Engineer: How does a binder grip a helical surface where charged side chains lie among aromatic ones? Burying a charge costs it its water, and the interface has to repay that. The target is a MazG nucleotide pyrophosphohydrolase domain protein, and the binder is a nanobody.

Target sequence: MTAAPPPATNPSPVTLPPPGQDVSLRNVQDLIRSMFGEKDAARGPEATFLWFTEEVGELAGALRGGPKEELALEFADVLAWLATLANIAGVDLEEAVRAKYGGGCPRCGAAVCVCDPAKKP

Starting nanobody: QVQLVESGGGLVRTGGSLRLSCAASGSIGSKYFAKWYRQAPGLQREWIATILSLGRTKYASSVEGRFTGSRENEETVYLYLNNLEPEDTAVYYCEVELKHTRQTYWGQGTQVTVSS

Predicted complex (target, then binder):
Amino acid sequence: MTAAPPPATNPSPVTLPPPGQDVSLRNVQDLIRSMFGEKDAARGPEATFLWFTEEVGELAGALRGGPKEELALEFADVLAWLATLANIAGVDLEEAVRAKYGGGCPRCGAAVCVCDPAKKP
Amino acid sequence: QVQLVESGGGLVRTGGSLRLSCAASGSIGSKYFAKWYRQAPGLQREWIATILSLGRTKYASSVEGRFTGSRENEETVYLYLNNLEPEDTAVYYCEVELKHTRQTYWGQGTQVTVSS
């Protein structure tokens, strides 16, 4: 009896943690890369960015009104397309967020920002 | 199952115009990314236009200013070909990418022939 190793180019599908468990940014990036990575690479970064801007517009529309279920799905779409952009660009979102915000406000360092309130909103 | 049908091709003289259409059969909805490509004999398929779901467009530099893409309705996309030159002779293909599945579909193509 021999256990043949799986082919190096036959990856298993990525799934999210079960309901009730946290979903990390890396989980989302891995999921989107597994689900759509080849399609996204073929489309390229310029067209992907334009598509992302349309998703933001869809979210803006959903925020003005409509079913709460639809709004939640638009947030998921925006996050998924942002994950695609990050994947194409070779950016790990979890590392990026931690590097910029992990020590508190990027400007003043406080966990709750104490920067000058005269700053533009 | 989405099926795409391009139409509107034909023979036209240099300087002439054509309107190509890409019609989807089946329920496709409004949330898709449409692209036009062309392939001349012996050459690689060339991207020429993209039409986003809200109507924003982008063009390859080789056709910008002469070709215009637009959406007619949820199932139909047009490409207006103006000031045609013999170099525009090709089979023109429509590709649709659905937003939610990111699945792509291609039509069979429509022949455009530009005579001198």

Analyst: Every structure and binding effect here comes from computation, not measurement. Numbering runs sequentially along each chain, with no antibody scheme. Each trial edits the best design so far, and only improvements carry forward. The starting nanobody has no reliable placement on the target.

Engineer: True or false: F33E/K58A, in CDR1 and CDR2, strengthens binding.

Analyst: False; predicted binding gets weaker. The edits trade an aromatic ring for an acid and remove a positive charge. Neither design docks convincingly, so contacts can't explain the difference, and the starting design stays.

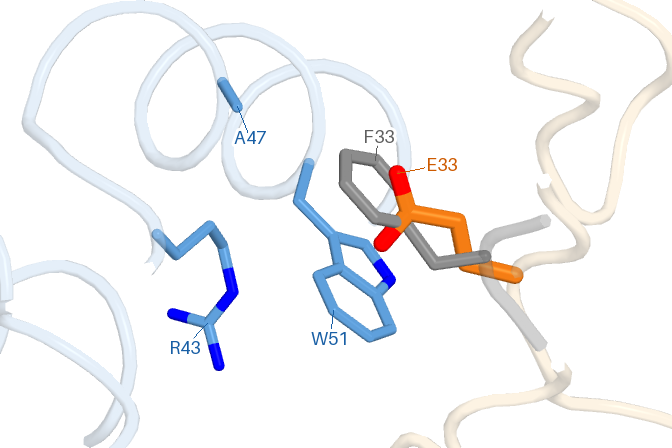
F33E near target R43, A47 and W51, with the old side chain gray, the new one orange and target residues blue. These views use one predicted model apiece and draw its polar contacts as dashes; only those that persist from model to model count as bonds in the text.

Engineer: Is binding impaired by S53Y/Q103D?

Analyst: Not at all; it's predicted to be greatly enhanced, and a credible pose appears. In CDR2, Y53 lies against target W51, E54 and E58, with a backbone hydrogen bond to E54 and a hydrogen bond to E55. In CDR3, D103 forms a salt bridge with target K39. Anchoring two loops may settle the pose, though neither edit can be credited alone. Both carry forward.

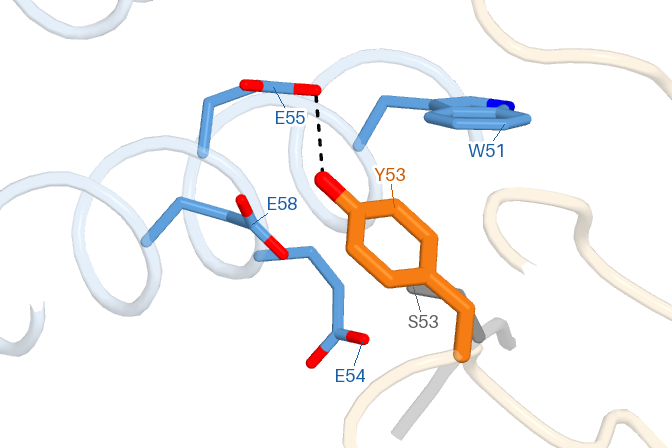
S53Y with target W51, E54, E55 and E58.

Engineer: Is F33Q/L54R a neutral change as far as binding goes?

Analyst: No, it's predicted to be beneficial. Binder F33 rests against target L50, W51 and E54, whereas Q33 hydrogen-bonds to W51 and E54 while still touching the tryptophan. Binder R54 keeps the leucine's contacts and adds a salt bridge to target E58 and a hydrogen bond to the G57 backbone. Polar partners for these acids seem to outweigh the arginine's closeness to target R64 and a lost hydrogen bond from binder R56 to target T53. Both edits stay.

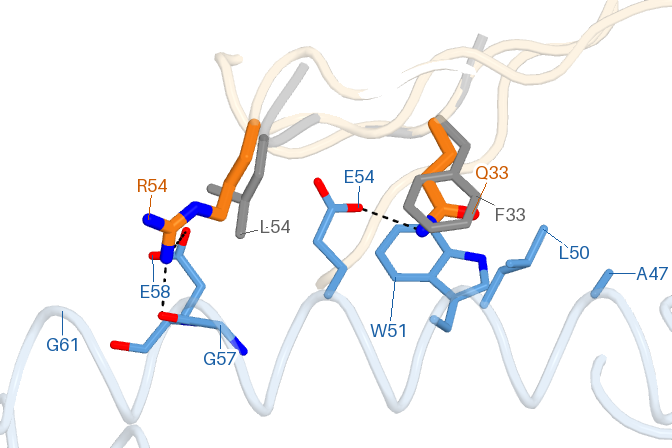
F33Q/L54R with target L50, W51, E54, G57 and E58.

Engineer: True or false: R54K/K58H strengthens binding.

Analyst: True, modelled binding improves. Binder K54 gives up the contacts with target G57 but keeps the E58 salt bridge and the backbone hydrogen bond to E54, and its charge no longer crowds target R64. Binder H58 settles against target L50, which the lysine only grazes. Less repulsion, better packing or both could be responsible. This becomes the best design so far.

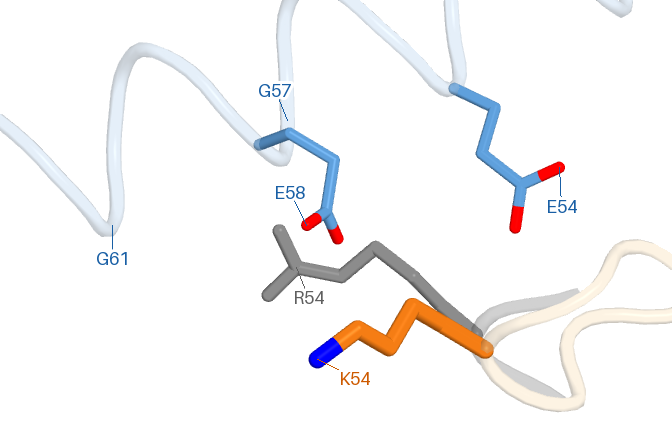
R54K with target E54, G57, E58 and G61.

Engineer: Is binding impaired by K99V/D103A, both in CDR3?

Analyst: Yes, severely in the prediction, and the pose becomes uncertain. Binder K99 lies along target W51 and pairs with E55 and D77, while binder D103 pairs with target K39. Small nonpolar side chains can't make those salt bridges, which probably explains the loss.

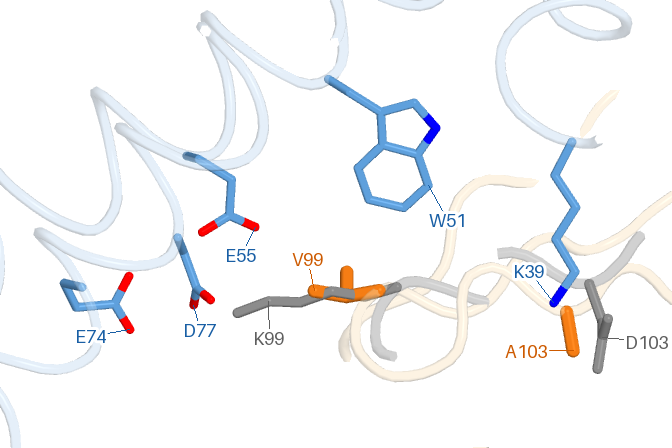
K99V/D103A with target K39, W51, E55 and D77.

Engineer: Is R102N/D103L neutral for binding?

Analyst: No, it's predicted to be highly detrimental, leaving no dependable pose. Binder R102 fits against target F36, K39 and W81, forms a salt bridge with D40 and hydrogen-bonds to T84. Asparagine lacks that reach and charge, and leucine at 103 can't pair with target K39, so this end of CDR3 likely loses its hold.

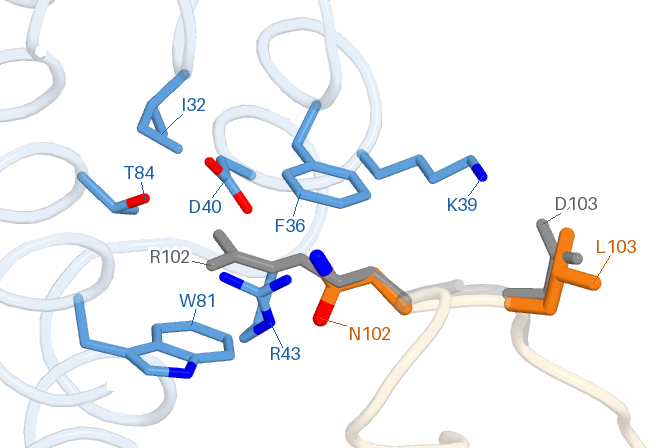
R102N/D103L laid onto the earlier design's pose, with target F36, K39, D40, W81 and T84.

Engineer: True or false: L52I/D103E strengthens binding.

Analyst: False; computed binding gets much weaker. Binder I52 still touches target E54, and binder E103 still pairs with target K39. The visible loss is at binder Y53, which parts from target W51 and E55. Isoleucine's branching near the backbone or the longer acid may shift the fit, but the edited residues' own contacts don't explain the drop.

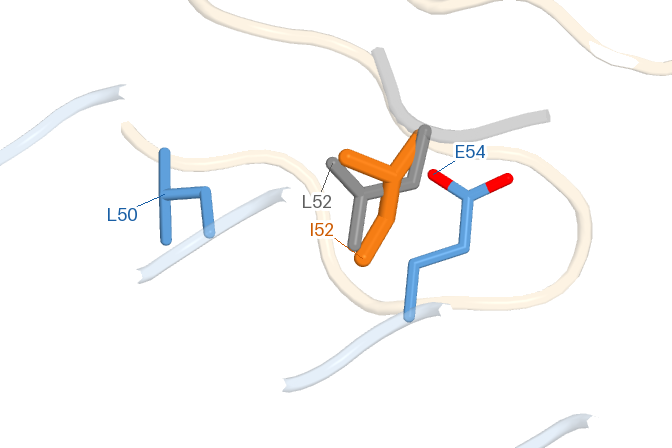
L52I with target L50 and E54.

Engineer: Is binding impaired by L52I/D103N?

Analyst: Yes, it's predicted to be badly impaired. Binder N103 offers target K39 a hydrogen bond in place of a salt bridge. Binder I52 adds contact with target L50, but its neighbor Y53 loses target W51 and E54. New salt bridges, from binder K31 to target E58 and binder K99 to target E74, apparently don't compensate. Both L52I trials disturb the tyrosine, though both also change position 103.

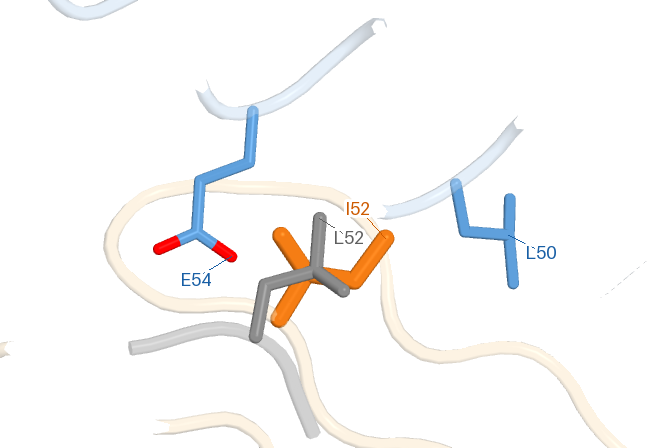
L52I beside target L50 and E54.

Engineer: Is E97D/L98N, in CDR3, a neutral change?

Analyst: No, it's strongly detrimental to modelled binding. Binder E97 forms a salt bridge with target R43 and a hydrogen bond with W51. Aspartate, one carbon shorter, still touches W51 but makes neither bond. Binder position 98 only brushes that ring either way, so lost reach is a plausible cause. Binder T50 and H58 also come off target L50, and binder Y53 no longer rests on target E55.

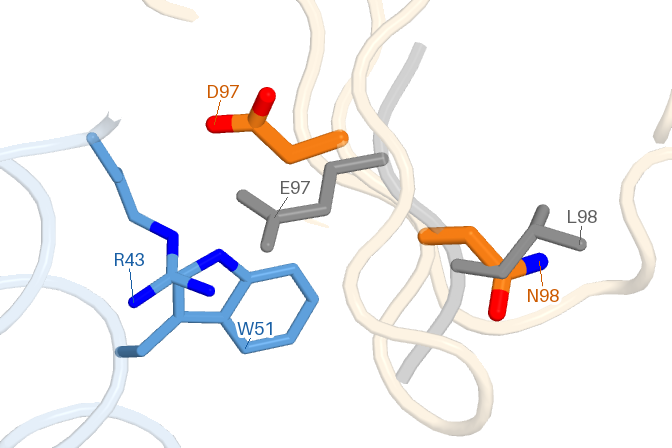
E97D/L98N with target R43 and W51.

Engineer: True or false: Q33R/D103Q strengthens binding.

Analyst: False; expected binding gets far weaker, with no trustworthy placement. Binder Q33 hydrogen-bonds to target W51 and E54, and arginine may be too bulky for that spot despite the nearby acid. Returning binder position 103 to glutamine also removes the charge that pairs with target K39.

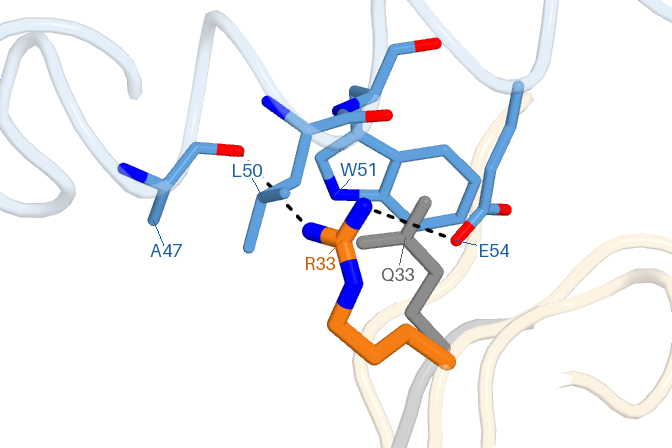
Q33R with target A47, L50, W51 and E54.

Engineer: Is binding impaired by Q33L/K54G?

Analyst: Yes, heavily, according to the prediction. Binder L33 still touches target W51 but can't make glutamine's hydrogen bonds. Binder G54 retains the backbone bond to target E54 but has no side chain for E58, and binder Y53 loosens too. Gains elsewhere, including binder R56 bonding to target T53, seem a poor exchange for those polar contacts.

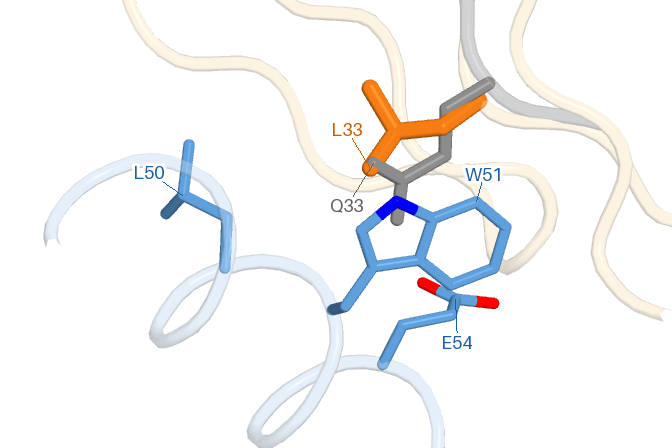
Q33L with target L50, W51 and E54.

Engineer: Is Y53S/K54N neutral as far as binding goes?

Analyst: No, it's predicted to be detrimental. Both new residues keep backbone hydrogen bonds to target E54, and the serine adds another bond to it. However, the tyrosine's broad contact across target W51, E54, E55 and E58 is gone, along with the lysine's salt bridge to E58. Small polar side chains appear to cover too little of this helix.

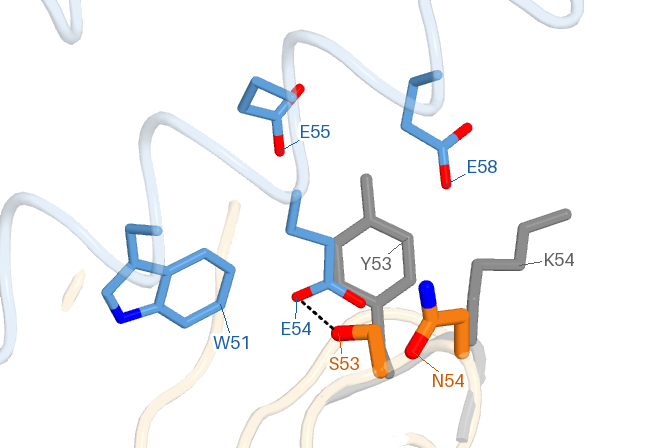
Y53S/K54N with target W51, E54, E55 and E58.

Engineer: True or false: L52R/K54H strengthens binding.

Analyst: False; modelled binding falls sharply. Binder R52 gains a salt bridge to target E54 and a hydrogen bond to target T53, while binder H54 reduces the target E58 salt bridge to a hydrogen bond. Binder Q33 loses its bond to target W51, and binder T50 and Y53 lose some packing. The new ion pair may not repay the disruption around it.

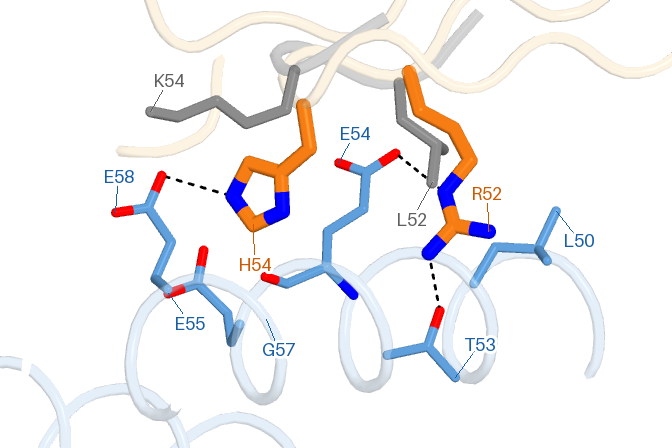
L52R/K54H with target T53, E54, G57 and E58.

Engineer: Is binding impaired by Y53G/R102Y?

Analyst: Yes, the predicted loss is large, and no clear pose remains. Glycine removes the ring that spans the target helix from W51 to E58. Tyrosine at 102 might suit target F36 and W81, but can't replace arginine's salt bridge with D40. With both loops altered, the blame can't be divided.

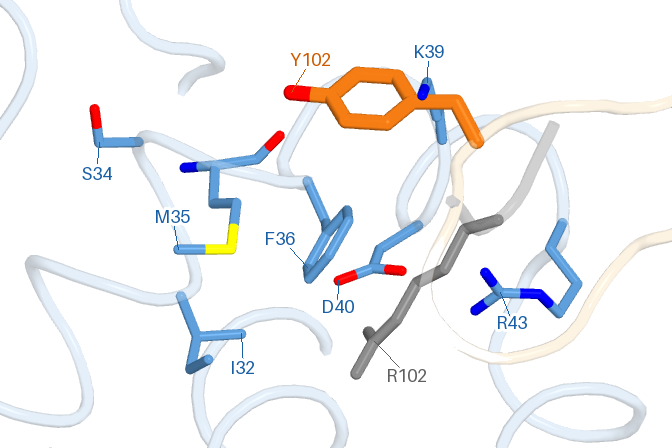
R102Y laid onto the earlier design's pose, with target F36, K39, D40 and R43.

Engineer: Is L52F/Y53L a neutral change?

Analyst: No, it's very detrimental to computed binding. Binder F52 adds contact with target L50. Binder L53 keeps target W51 and E54 but misses E55 and E58, and has no hydroxyl to offer. Next door, binder K54 loses its backbone bond to target E54 and its packing against E58. Hydrophobic bulk alone seems insufficient on this acidic stretch.

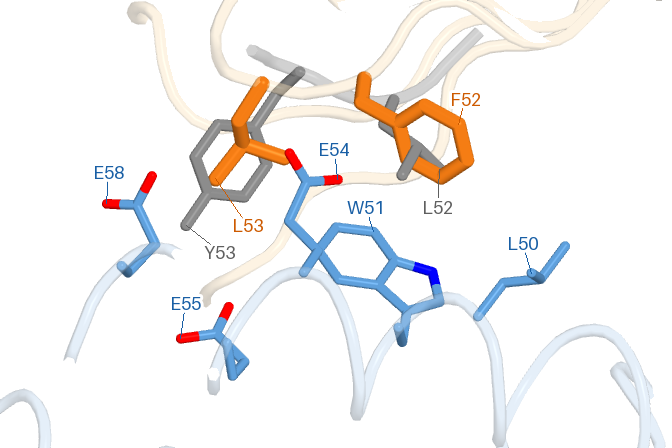
L52F/Y53L with target L50, W51, E54, E55 and E58.

Engineer: True or false: H58F/K99M strengthens binding.

Analyst: False; predicted binding gets much weaker. Binder F58 touches target L50 as histidine does, though binder T50 loses that contact. Binder M99 lies against target W51, E55 and D77 without lysine's salt bridges. Covering those acids with an uncharged chain is the likelier cost, even with binder K31 now pairing with target E74, but the edit isn't tested alone.

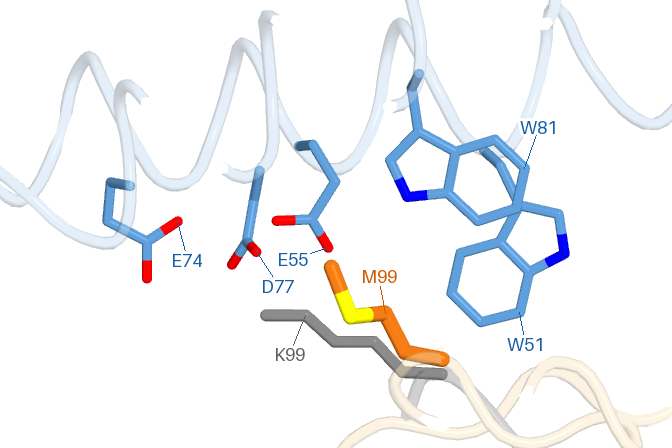
K99M with target W51, E55, E74 and D77.

Engineer: Is binding impaired by E97D/R102K?

Analyst: Yes, it's expected to be greatly impaired, and the placement turns unreliable although both charges are preserved. Aspartate may again fall short of target R43. Lysine lacks arginine's flat, branched tip, which probably helps it engage target D40 and T84 together.

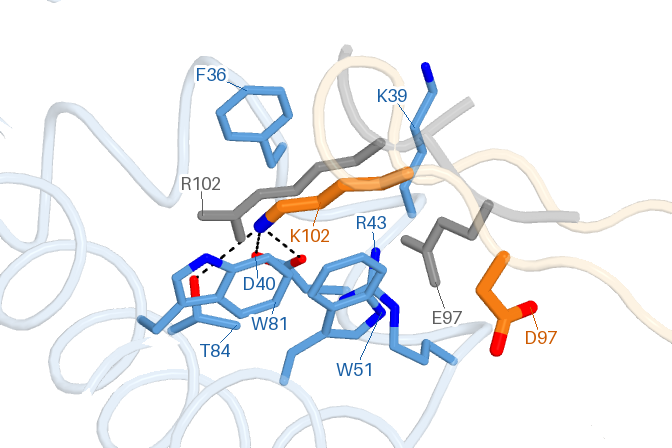
E97D/R102K with target F36, D40, R43, W51, W81 and T84.

Engineer: Is Y32I/Y53D neutral for binding?

Analyst: No, it's detrimental in the prediction. Binder position 32 hardly meets target W51 before or after. Binder D53 keeps the backbone bond to target E54, but gives up the ring's packing and sets a negative charge beside that acid, probably causing repulsion. Binder T50 and K54 lose some packing as well.

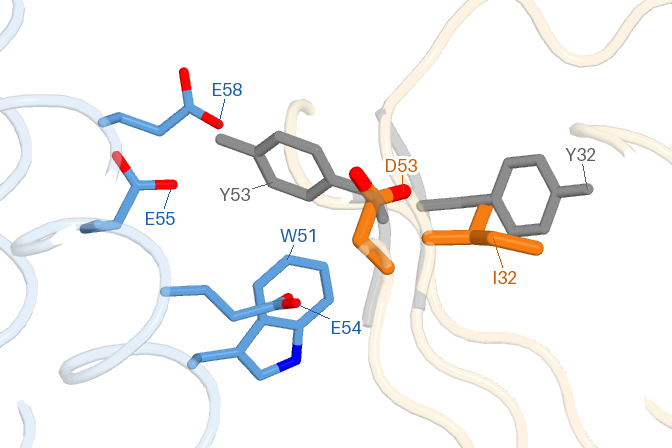
Y32I/Y53D with target W51, E54, E55 and E58.

Engineer: Which design comes out best overall?

Analyst: The one from the fourth trial, carrying F33Q/S53Y/L54K/K58H/Q103D relative to the start. Its predicted binding is far better, and its modelled interface is confident.

Final sequence: QVQLVESGGGLVRTGGSLRLSCAASGSIGSKYQAKWYRQAPGLQREWIATILYKGRTHYASSVEGRFTGSRENEETVYLYLNNLEPEDTAVYYCEVELKHTRDTYWGQGTQVTVSS

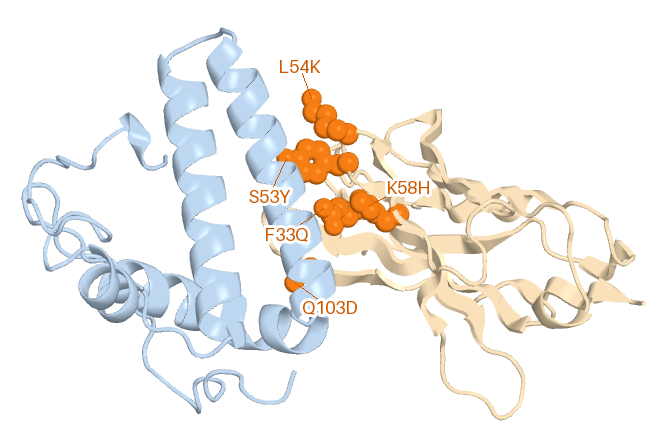
The final complex, with the target pale blue, the binder pale orange and side chains that differ from the start as orange spheres.

Engineer: So what does this target want from a binder?

Analyst: The predictions favor packing around target W51 combined with well-placed partners for the surrounding charges. Along the acidic helix, that means binder Q33 for hydrogen bonds to target W51 and E54, binder Y53 for a broad ring with a hydroxyl, and binder K54 for a positive charge at target E58. Binder L52 rests on target E54, while binder T50 and H58 cover target L50.

In CDR3 they favor matching both charge and length: glutamate at 97 for target R43, lysine at 99 for target E55 and D77, arginine at 102 for target D40 and its aromatic neighbors, and aspartate at 103 for target K39.

Because the edits come in pairs, each position's role remains an inference. Still, the predictions argue against neutralizing those charges, shrinking the tyrosine, putting an acid beside target E54, or adding a contact that dislodges its neighbors. They also argue against assuming that a similar side chain will do, since reach and shape appear to matter even when the charge is unchanged.